# Minibinder variants against the histidine kinase domain of Staphylococcus aureus HptS

Target, the kinase domain of the sensor protein HptS: EQLIHSIEHTERRLRDIQLKEIERQFQPHFLFNTMQTIQYLITLSPKLAQTVVQQLSQMLRYSLRTNSHTVELNEELNYIEQYVAIQNIRFDDMIKLHIESSEEARHQTIGKMMLQPLIENAIKHGRDTESLDITIRLTLARQNLHVLVCDNGIGMSSSRLQYVRQSLNNDVFDTKHLGLNHLHNKAMIQYGSHARLHIFSKRNQGTLICYKIPLSR

Starting binder: MKEKLEELRKAMEGKSQDERKAPYLDFLVRNGFSVRAFSRFFLAFAEGDVDESFDMALTAWDNGTHDDNR

Computed backbone of the complex, before any changes:
């Protein structure tokens, strides 16, 4: 009886995580803002409007492949590049994306949407800066893929960082950090406790988020 | 700084490599290390090489680059 209730509780929590992941894949606010961007461009730059429509179509095709639980990293990196390109139209090319990776790392398999929430987090917290640098570093070492995303945005105060770290450790549901909490939980469920997120941040210097996953070859 | 790192090392005795990561990151934040400084020794941290990570942190402190934000 108690074991059955524990199993049912865990299954409900897993379903809730899966539903939140579906919501993250579609990102209603991004779609709405992109449609507004297209409307603006139709008059001023029809060729760019066509490009944005094509990019959005490719991004939707990637998101709609729900039968694929994993992807090559290169596919998610391409999705991220398209996401940043569209955001740069809105933000006047303020975002500089740097990808540091070997070709071997780019072809590793990773859970779908294991990088995108980090990019969304960096952009969300960097919108008020004149320029935002985001670096993705993918490193293969000691039978692991190490993922690092670093930005030079506004960062977090010590108290806010402590709160965010505590929410990750205690599985606290917080709508302000929904993407990071879900990514952290997904990483641990899919890859084990060694894949937990680590966050380093300082106000006015930016944020660094990293995790590692085992190579399953 | 050397003394503070030795106190941290002693506090982490008996902990696994994964258990040492959170205290180490908290130590770096409390002692004013910048995000860019930490990114320079990320691999040592990520691979759990405590001694190399401590050496790199102390080197950054002694050189005055621990709070470098270039």
């Amino acid at each position: 009886e108690q074991l059955i209730h524990s199993i049912e509780h865990t299954e409900r929590r897993l379903r809730d995580i899966q539903l939140k992941e579906i919501e993250r894949q579609f990102q209603p606010h991004f779609l709405f803002n992109t449609m507004q961007t297209i409307q603006y461009l139709i008059t001023l730059s029809p060729k760019l409007a066509q490009t944005v429509v094509q990019q959005l179509s490719q991004m939707l095709r990637y998101s709609l492949r729900t039968n694929s639980h994993t992807v090559e990293l290169n596919e998610e990196l391409n999705y991220i590049e398209q996401y940043v390109a569209i955001q740069n139209i809105r933000f006047d090319d303020m975002i500089k994306l740097h990808i540091e990776s070997s070709e071997e790392a780019r072809h590793q398999t990773i859970g779908k949407m294991m990088l995108q929430p980090l990019i969304e987090n960096a952009i969300k917290h960097g919108r008020d800066t004149e320029s935002l640098d985001i670096t993705i570093r993918l490193t293969l070492a000691r039978q692991n893929l190490h993922v690092l995303v670093c930005d030079n945005g506004i960062g977090m105060s010590s108290s806010r960082l402590q709160y965010v770290r505590q929410s990750l450790n205690n599985d606290v549901f917080d709508t302000k950090h929904l993407g990071l909490n879900h990514l952290h939980n997904k990483a641990m469920i899919q890859y084990g406790s060694h894949a937990r997120l680590h966050i380093f941040s300082k106000r006015n210097q930016g944020t660094l988020i990293c995790y590692k996953i085992p190579l399953s070859r | 700084m050397k003394e503070k790192l030795e106190e941290l090392r002693k506090a982490m005795e008996g902990k696994s490599q994964d258990e040492r990561k959170a205290p180490y990151l908290d130590f770096l934040v409390r002692n004013g290390f910048s995000v860019r400084a930490f990114s320079r020794f990320f691999l040592a941290f990520a691979e759990g090489d405590v001694d190399e990570s401590f050496d790199m942190a102390l080197t950054a402190w002694d050189n005055g680059t621990h709070d470098d934000n270039r």

All structures and binding outcomes here are computed predictions, not assay results.

## 1. How does L25F/L43P/D55A compare with the start?

Binder L25 (helix 2) grazes target R165 and H198 through F200, L43 (helix 3) grazes T139 and A141, and D55 (helix 4) makes no lasting contact.

The variant ranks worse, and the start remains the running best. With no reliable pose, contacts cannot explain why.

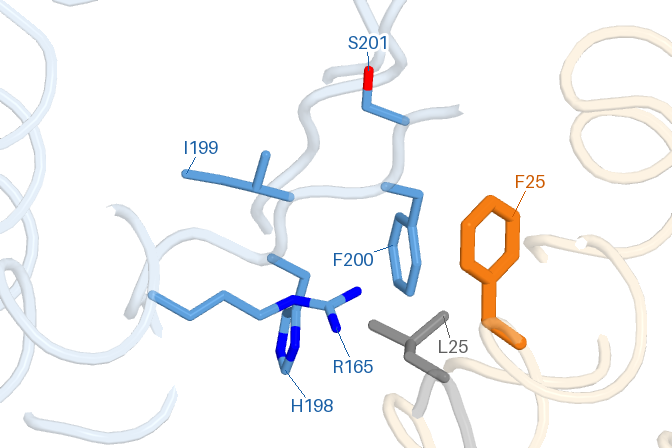
L25F beside target H198 and F200, with the old side chain gray, the new orange and target residues blue. Each close-up shows one of several predicted models, with close polar atoms joined by dashes; some don't hold up in repeat predictions, and the text doesn't count them.

## 2. What does S34I/F42V do?

Binder loop residue S34 brushes target F200, K202 and Q205. F42, on helix 3, rests against target H146, L148 and C210.

This pair comes out behind in the prediction and cannot be placed confidently. Valine may be too short for that patch, though S34I could also be responsible.

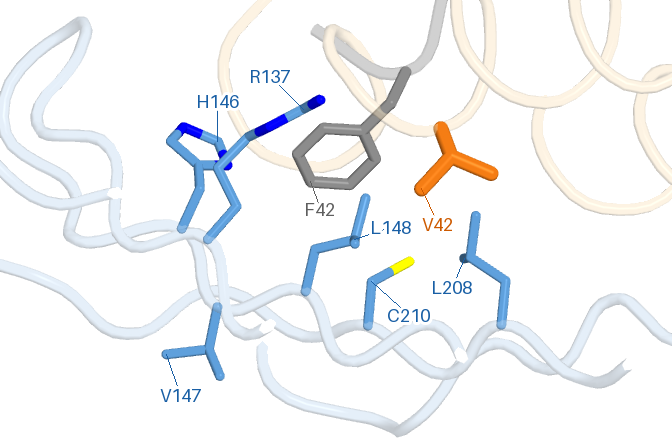
F42V overlaid on the earlier pose, near target H146, L148 and C210.

## 3. How does L25F/F42Y fare?

Binder L25 only skims the target around F200, while F42 covers H146, L148 and C210.

The variant ranks far better and becomes the running best. The pose shifts: F25 presses on target F200 and S201, Y42 spans L148, F200 and C210, and binder K21 leaves the like-charged target K212. Two rings meeting target F200 plausibly bury more hydrophobic surface, but neither mutation is tested alone.

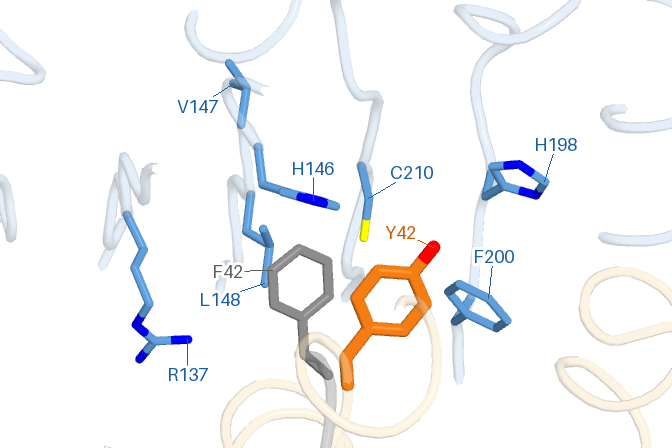
F42Y among target H146, L148, F200 and C210.

## 4. What follows from L43P/D55A?

Binder L43 now lies against target T139 and H146, while D55 has no regular partner.

The result is expected to be a much weaker binder. P43 only brushes the target, and binder E47 and D49 lose their salt bridges to target R142. Proline may distort helix 3 in this setting, although D55A could contribute.

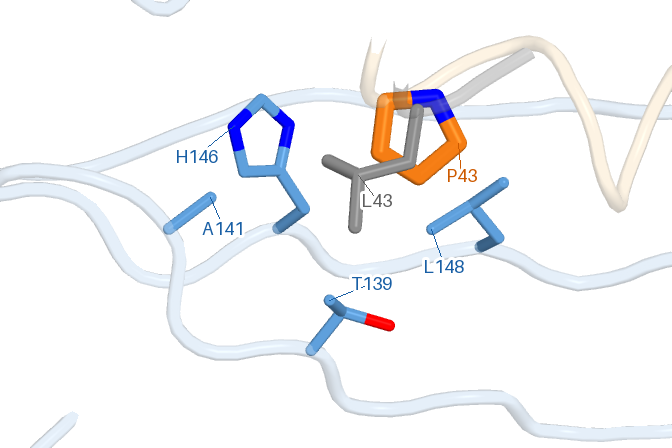
L43P near target T139, H146 and L148.

## 5. Where does V29A/Y42F rank?

Binder V29, on helix 2, leans on target K202, and Y42 touches L148, F200 and C210.

It ranks far worse. A29 still reaches target K202, but F42 retains only F200. The tyrosine hydroxyl may help position the ring, though the smaller side chain at 29 may also matter.

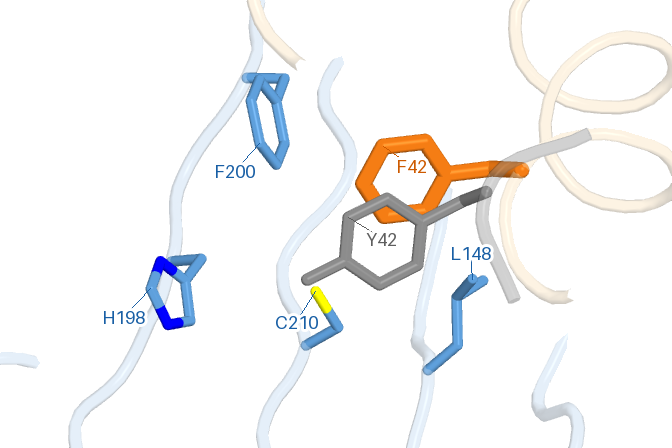
Y42F beside target L148, F200 and C210.

## 6. What is the effect of R40W/L43S/E47Y?

Along binder helix 3, R40 grazes target R137 and L43 rests on T139 and H146. E47 forms a salt bridge with target R142 and a hydrogen bond with H146.

The variant falls far behind in the prediction, without a dependable pose. Losing a charge pair and hydrophobic cover together is a possible cause.

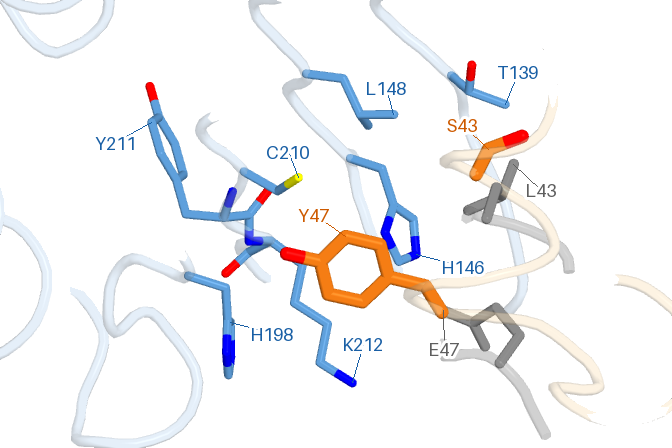
E47Y and L43S overlaid on the earlier pose, near target T139, H146 and K212.

## 7. How does K21N/V35L/D49K compare?

Binder K21 (helix 2) touches target F200, V35 (helix 3) sits against K202 and Q205 through T207, and loop residue D49 pairs with R142.

A much weaker binder is predicted. N21 keeps its contact and L35 reaches additional target residues, but K49 has no partner and binder Y42 loses target L148. Reversing the charge near target R142 probably hurts, and leucine may crowd its neighbors.

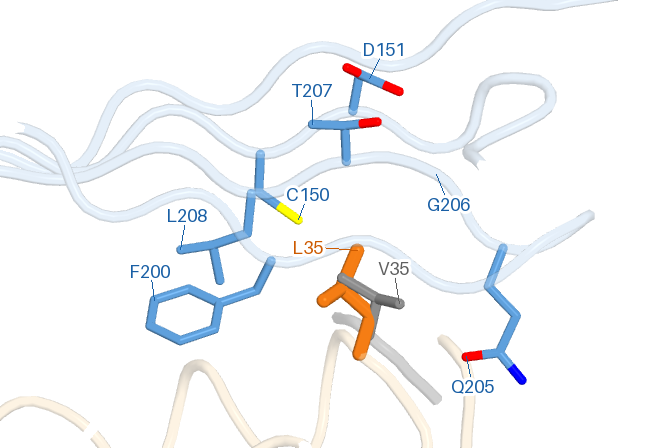
V35L among target C150, F200, Q205 and L208.

## 8. What happens with R30D/L43P/D55A?

Binder R30, on helix 2, and D55 lack lasting target contacts. L43 lies on target T139 and H146.

The variant comes out ahead in the prediction, and all three mutations enter the running best. Binder D30 and D26 both form salt bridges with target K202, and P43 now settles against T139, H146 and L148. Only R30D separates this from variant 4, so it accounts for the turnaround, probably by placing an acid beside the target lysine. Proline at 43 is thus tolerated here, without being shown to help.

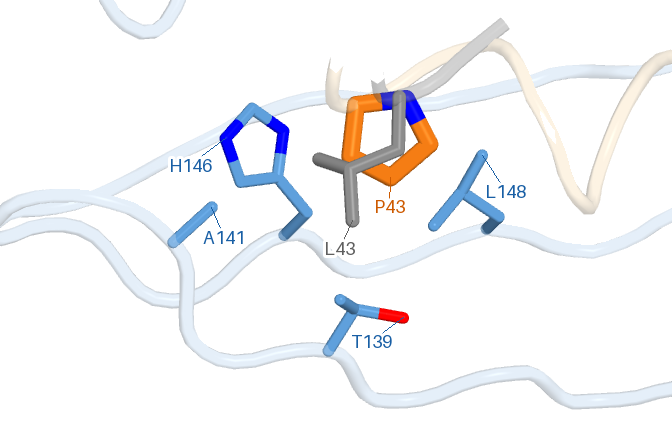
L43P beside target T139, A141, H146 and L148.

## 9. How does D30P/F33A fare?

Binder D30 pairs with target K202, while loop residue F33 skims Q205.

The pair ranks far worse. P30 and A33 make only glancing contact, and the salt bridge from position 30 disappears. That fits a role for the acid, though backbone strain or loss of the F33 ring could add to the cost.

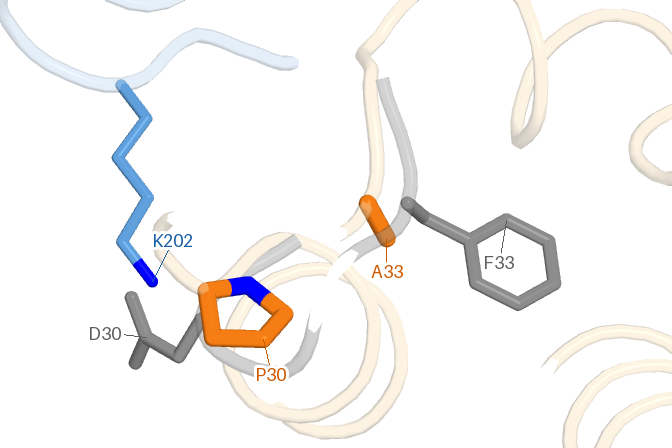
D30P and F33A with target K202.

## 10. What does A22L/F25L do?

On binder helix 2, A22 brushes target R165 and F200, and F25 presses on F200 and S201.

The variant is expected to bind much more weakly. L22 rests on target R165 and F200, but L25 keeps only F200, and binder D26 switches from target K202 to R165. The ring at 25 may help seat the helix, or the added bulk at 22 may displace it.

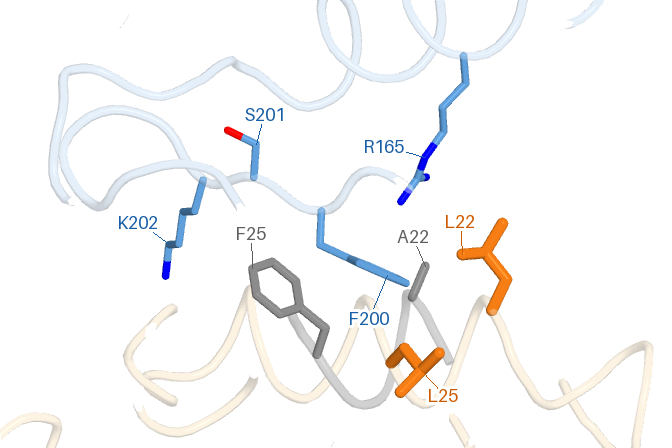
F25L and A22L near target R165, F200, S201 and K202.

## 11. Where does R20Q/P23M rank?

Neither R20 nor P23, both on binder helix 2, contacts the target consistently.

It ranks better and becomes the running best. The new side chains also lack target partners, so direct contacts do not explain the gain. Elsewhere, binder F25 reaches target K202 and binder D49 pairs with target R142. Replacing proline may steady the helix, but its share cannot be separated from that of R20Q.

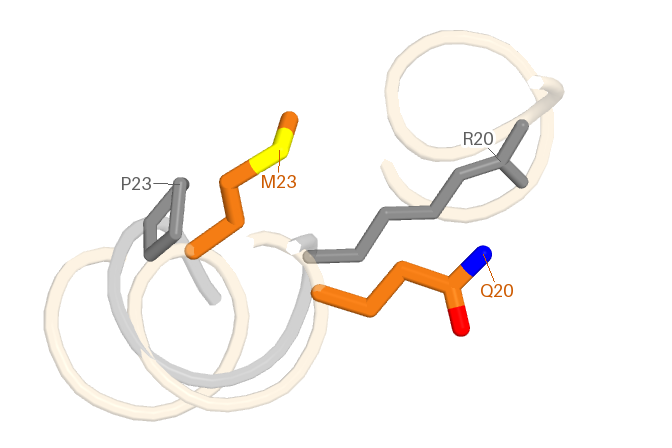
R20Q and P23M, with no target residue close enough to draw.

## 12. What follows from S39D/R40M/Y42W?

On binder helix 3, S39 hydrogen-bonds to target R137 and touches L208. R40 also meets target R137, and Y42 covers L148, F200 and C210.

The variant comes out far behind in the prediction, and its placement is uncertain. Tryptophan may be too large, or aspartate poorly suited beside the hydrophobic target L208.

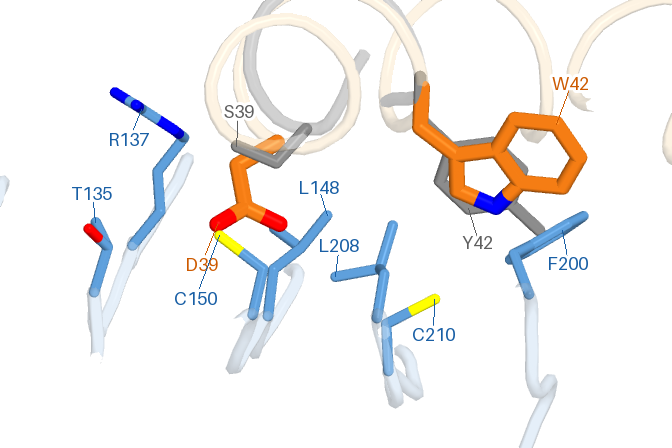
S39D and Y42W overlaid on the earlier pose, near target R137, L148, F200 and L208.

## 13. What is the effect of R36S/E47F?

Binder R36, on helix 3, pairs with target E100 and hydrogen-bonds to T135, close to the like-charged R137. E47 pairs with target K212 and hydrogen-bonds to N144 and H146.

The ranking is about level, and the running best stays. S36 hydrogen-bonds to target R137, while F47 lies across A141, R142, N144 and H146. New packing and reduced repulsion may offset the lost salt bridges.

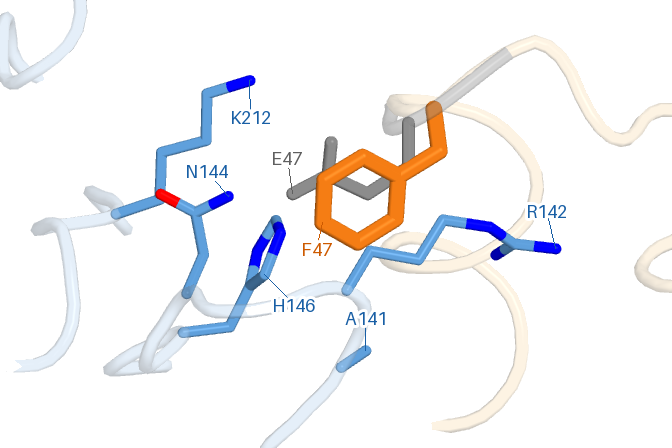
E47F among target R142, N144, H146 and K212.

## 14. How does S39E/E47D compare?

Binder S39 sits by target R137 and L208, and E47 engages R142, N144, H146 and K212.

The variant ranks far worse. D47 keeps the polar links, while E39 pairs with target R137 but approaches the acidic E100 and presses on L148, C150 and L208. Binder D30 loses its bridge to target K202. A larger, charged residue at 39 plausibly unsettles the fit, though shortening position 47 may contribute.

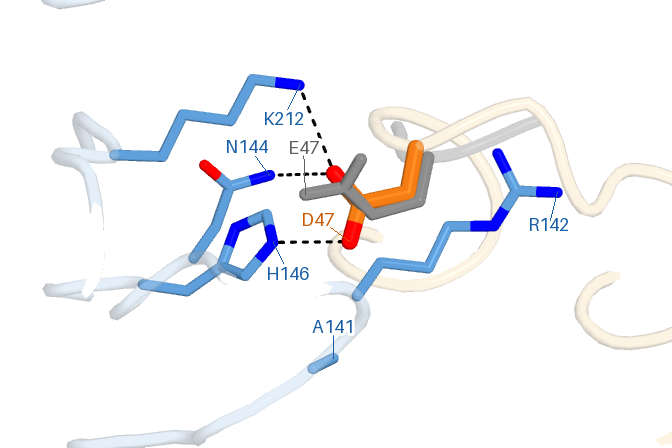
E47D beside target R142, N144, H146 and K212.

## 15. What happens with F25I/Y42R/E47R?

Binder F25 and Y42 both rest on target F200, and E47 pairs with target K212.

This is expected to be a far weaker binder, and no trustworthy pose emerges. Likely liabilities are the loss of both rings and a positive charge facing target R142 and K212.

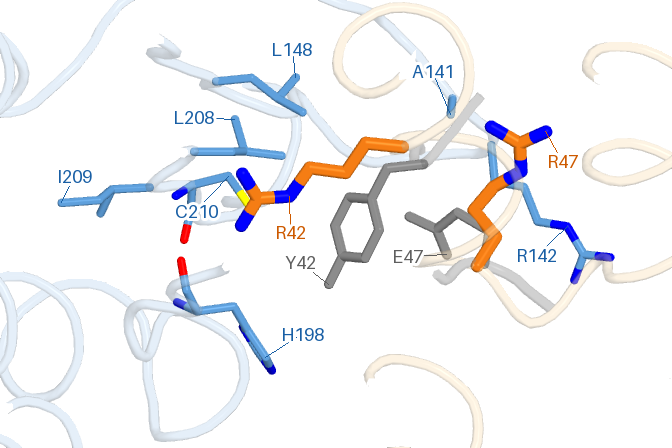
Y42R and E47R overlaid on the earlier pose, near target R142, L148 and C210.

## What the predictions favor

The overall best is variant 11, which carries R20Q/P23M/L25F/R30D/F42Y/L43P/D55A and ranks far better than the start.

Final binder: MKEKLEELRKAMEGKSQDEQKAMYFDFLVDNGFSVRAFSRFYPAFAEGDVDESFAMALTAWDNGTHDDNR

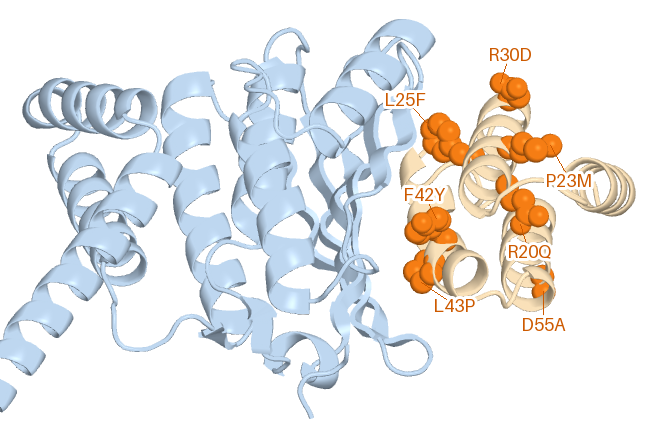
The final complex, with the target pale blue, the binder pale orange and side chains that differ from the start as orange spheres.

The predictions favor aromatic residues at binder positions 25 and 42. Together with V35 and F38, F25 and Y42 cover the target's hydrophobic strand surface at L148, F200, L208 and C210. Around this patch, binder acids meet target bases: D26 and D30 with K202, E47 with K212, D49 with R142, and D18 with R196. The acid at 30 has the clearest support, since other preferences rest on combined mutations.

Small, neutral serine appears to suit binder position 39, while 47 accepts phenylalanine alongside R36S. The predictions disfavor variants with acids at 39, positive charges at 47 or 49, proline at 30, aliphatic residues at 25, or any tested replacement for Y42.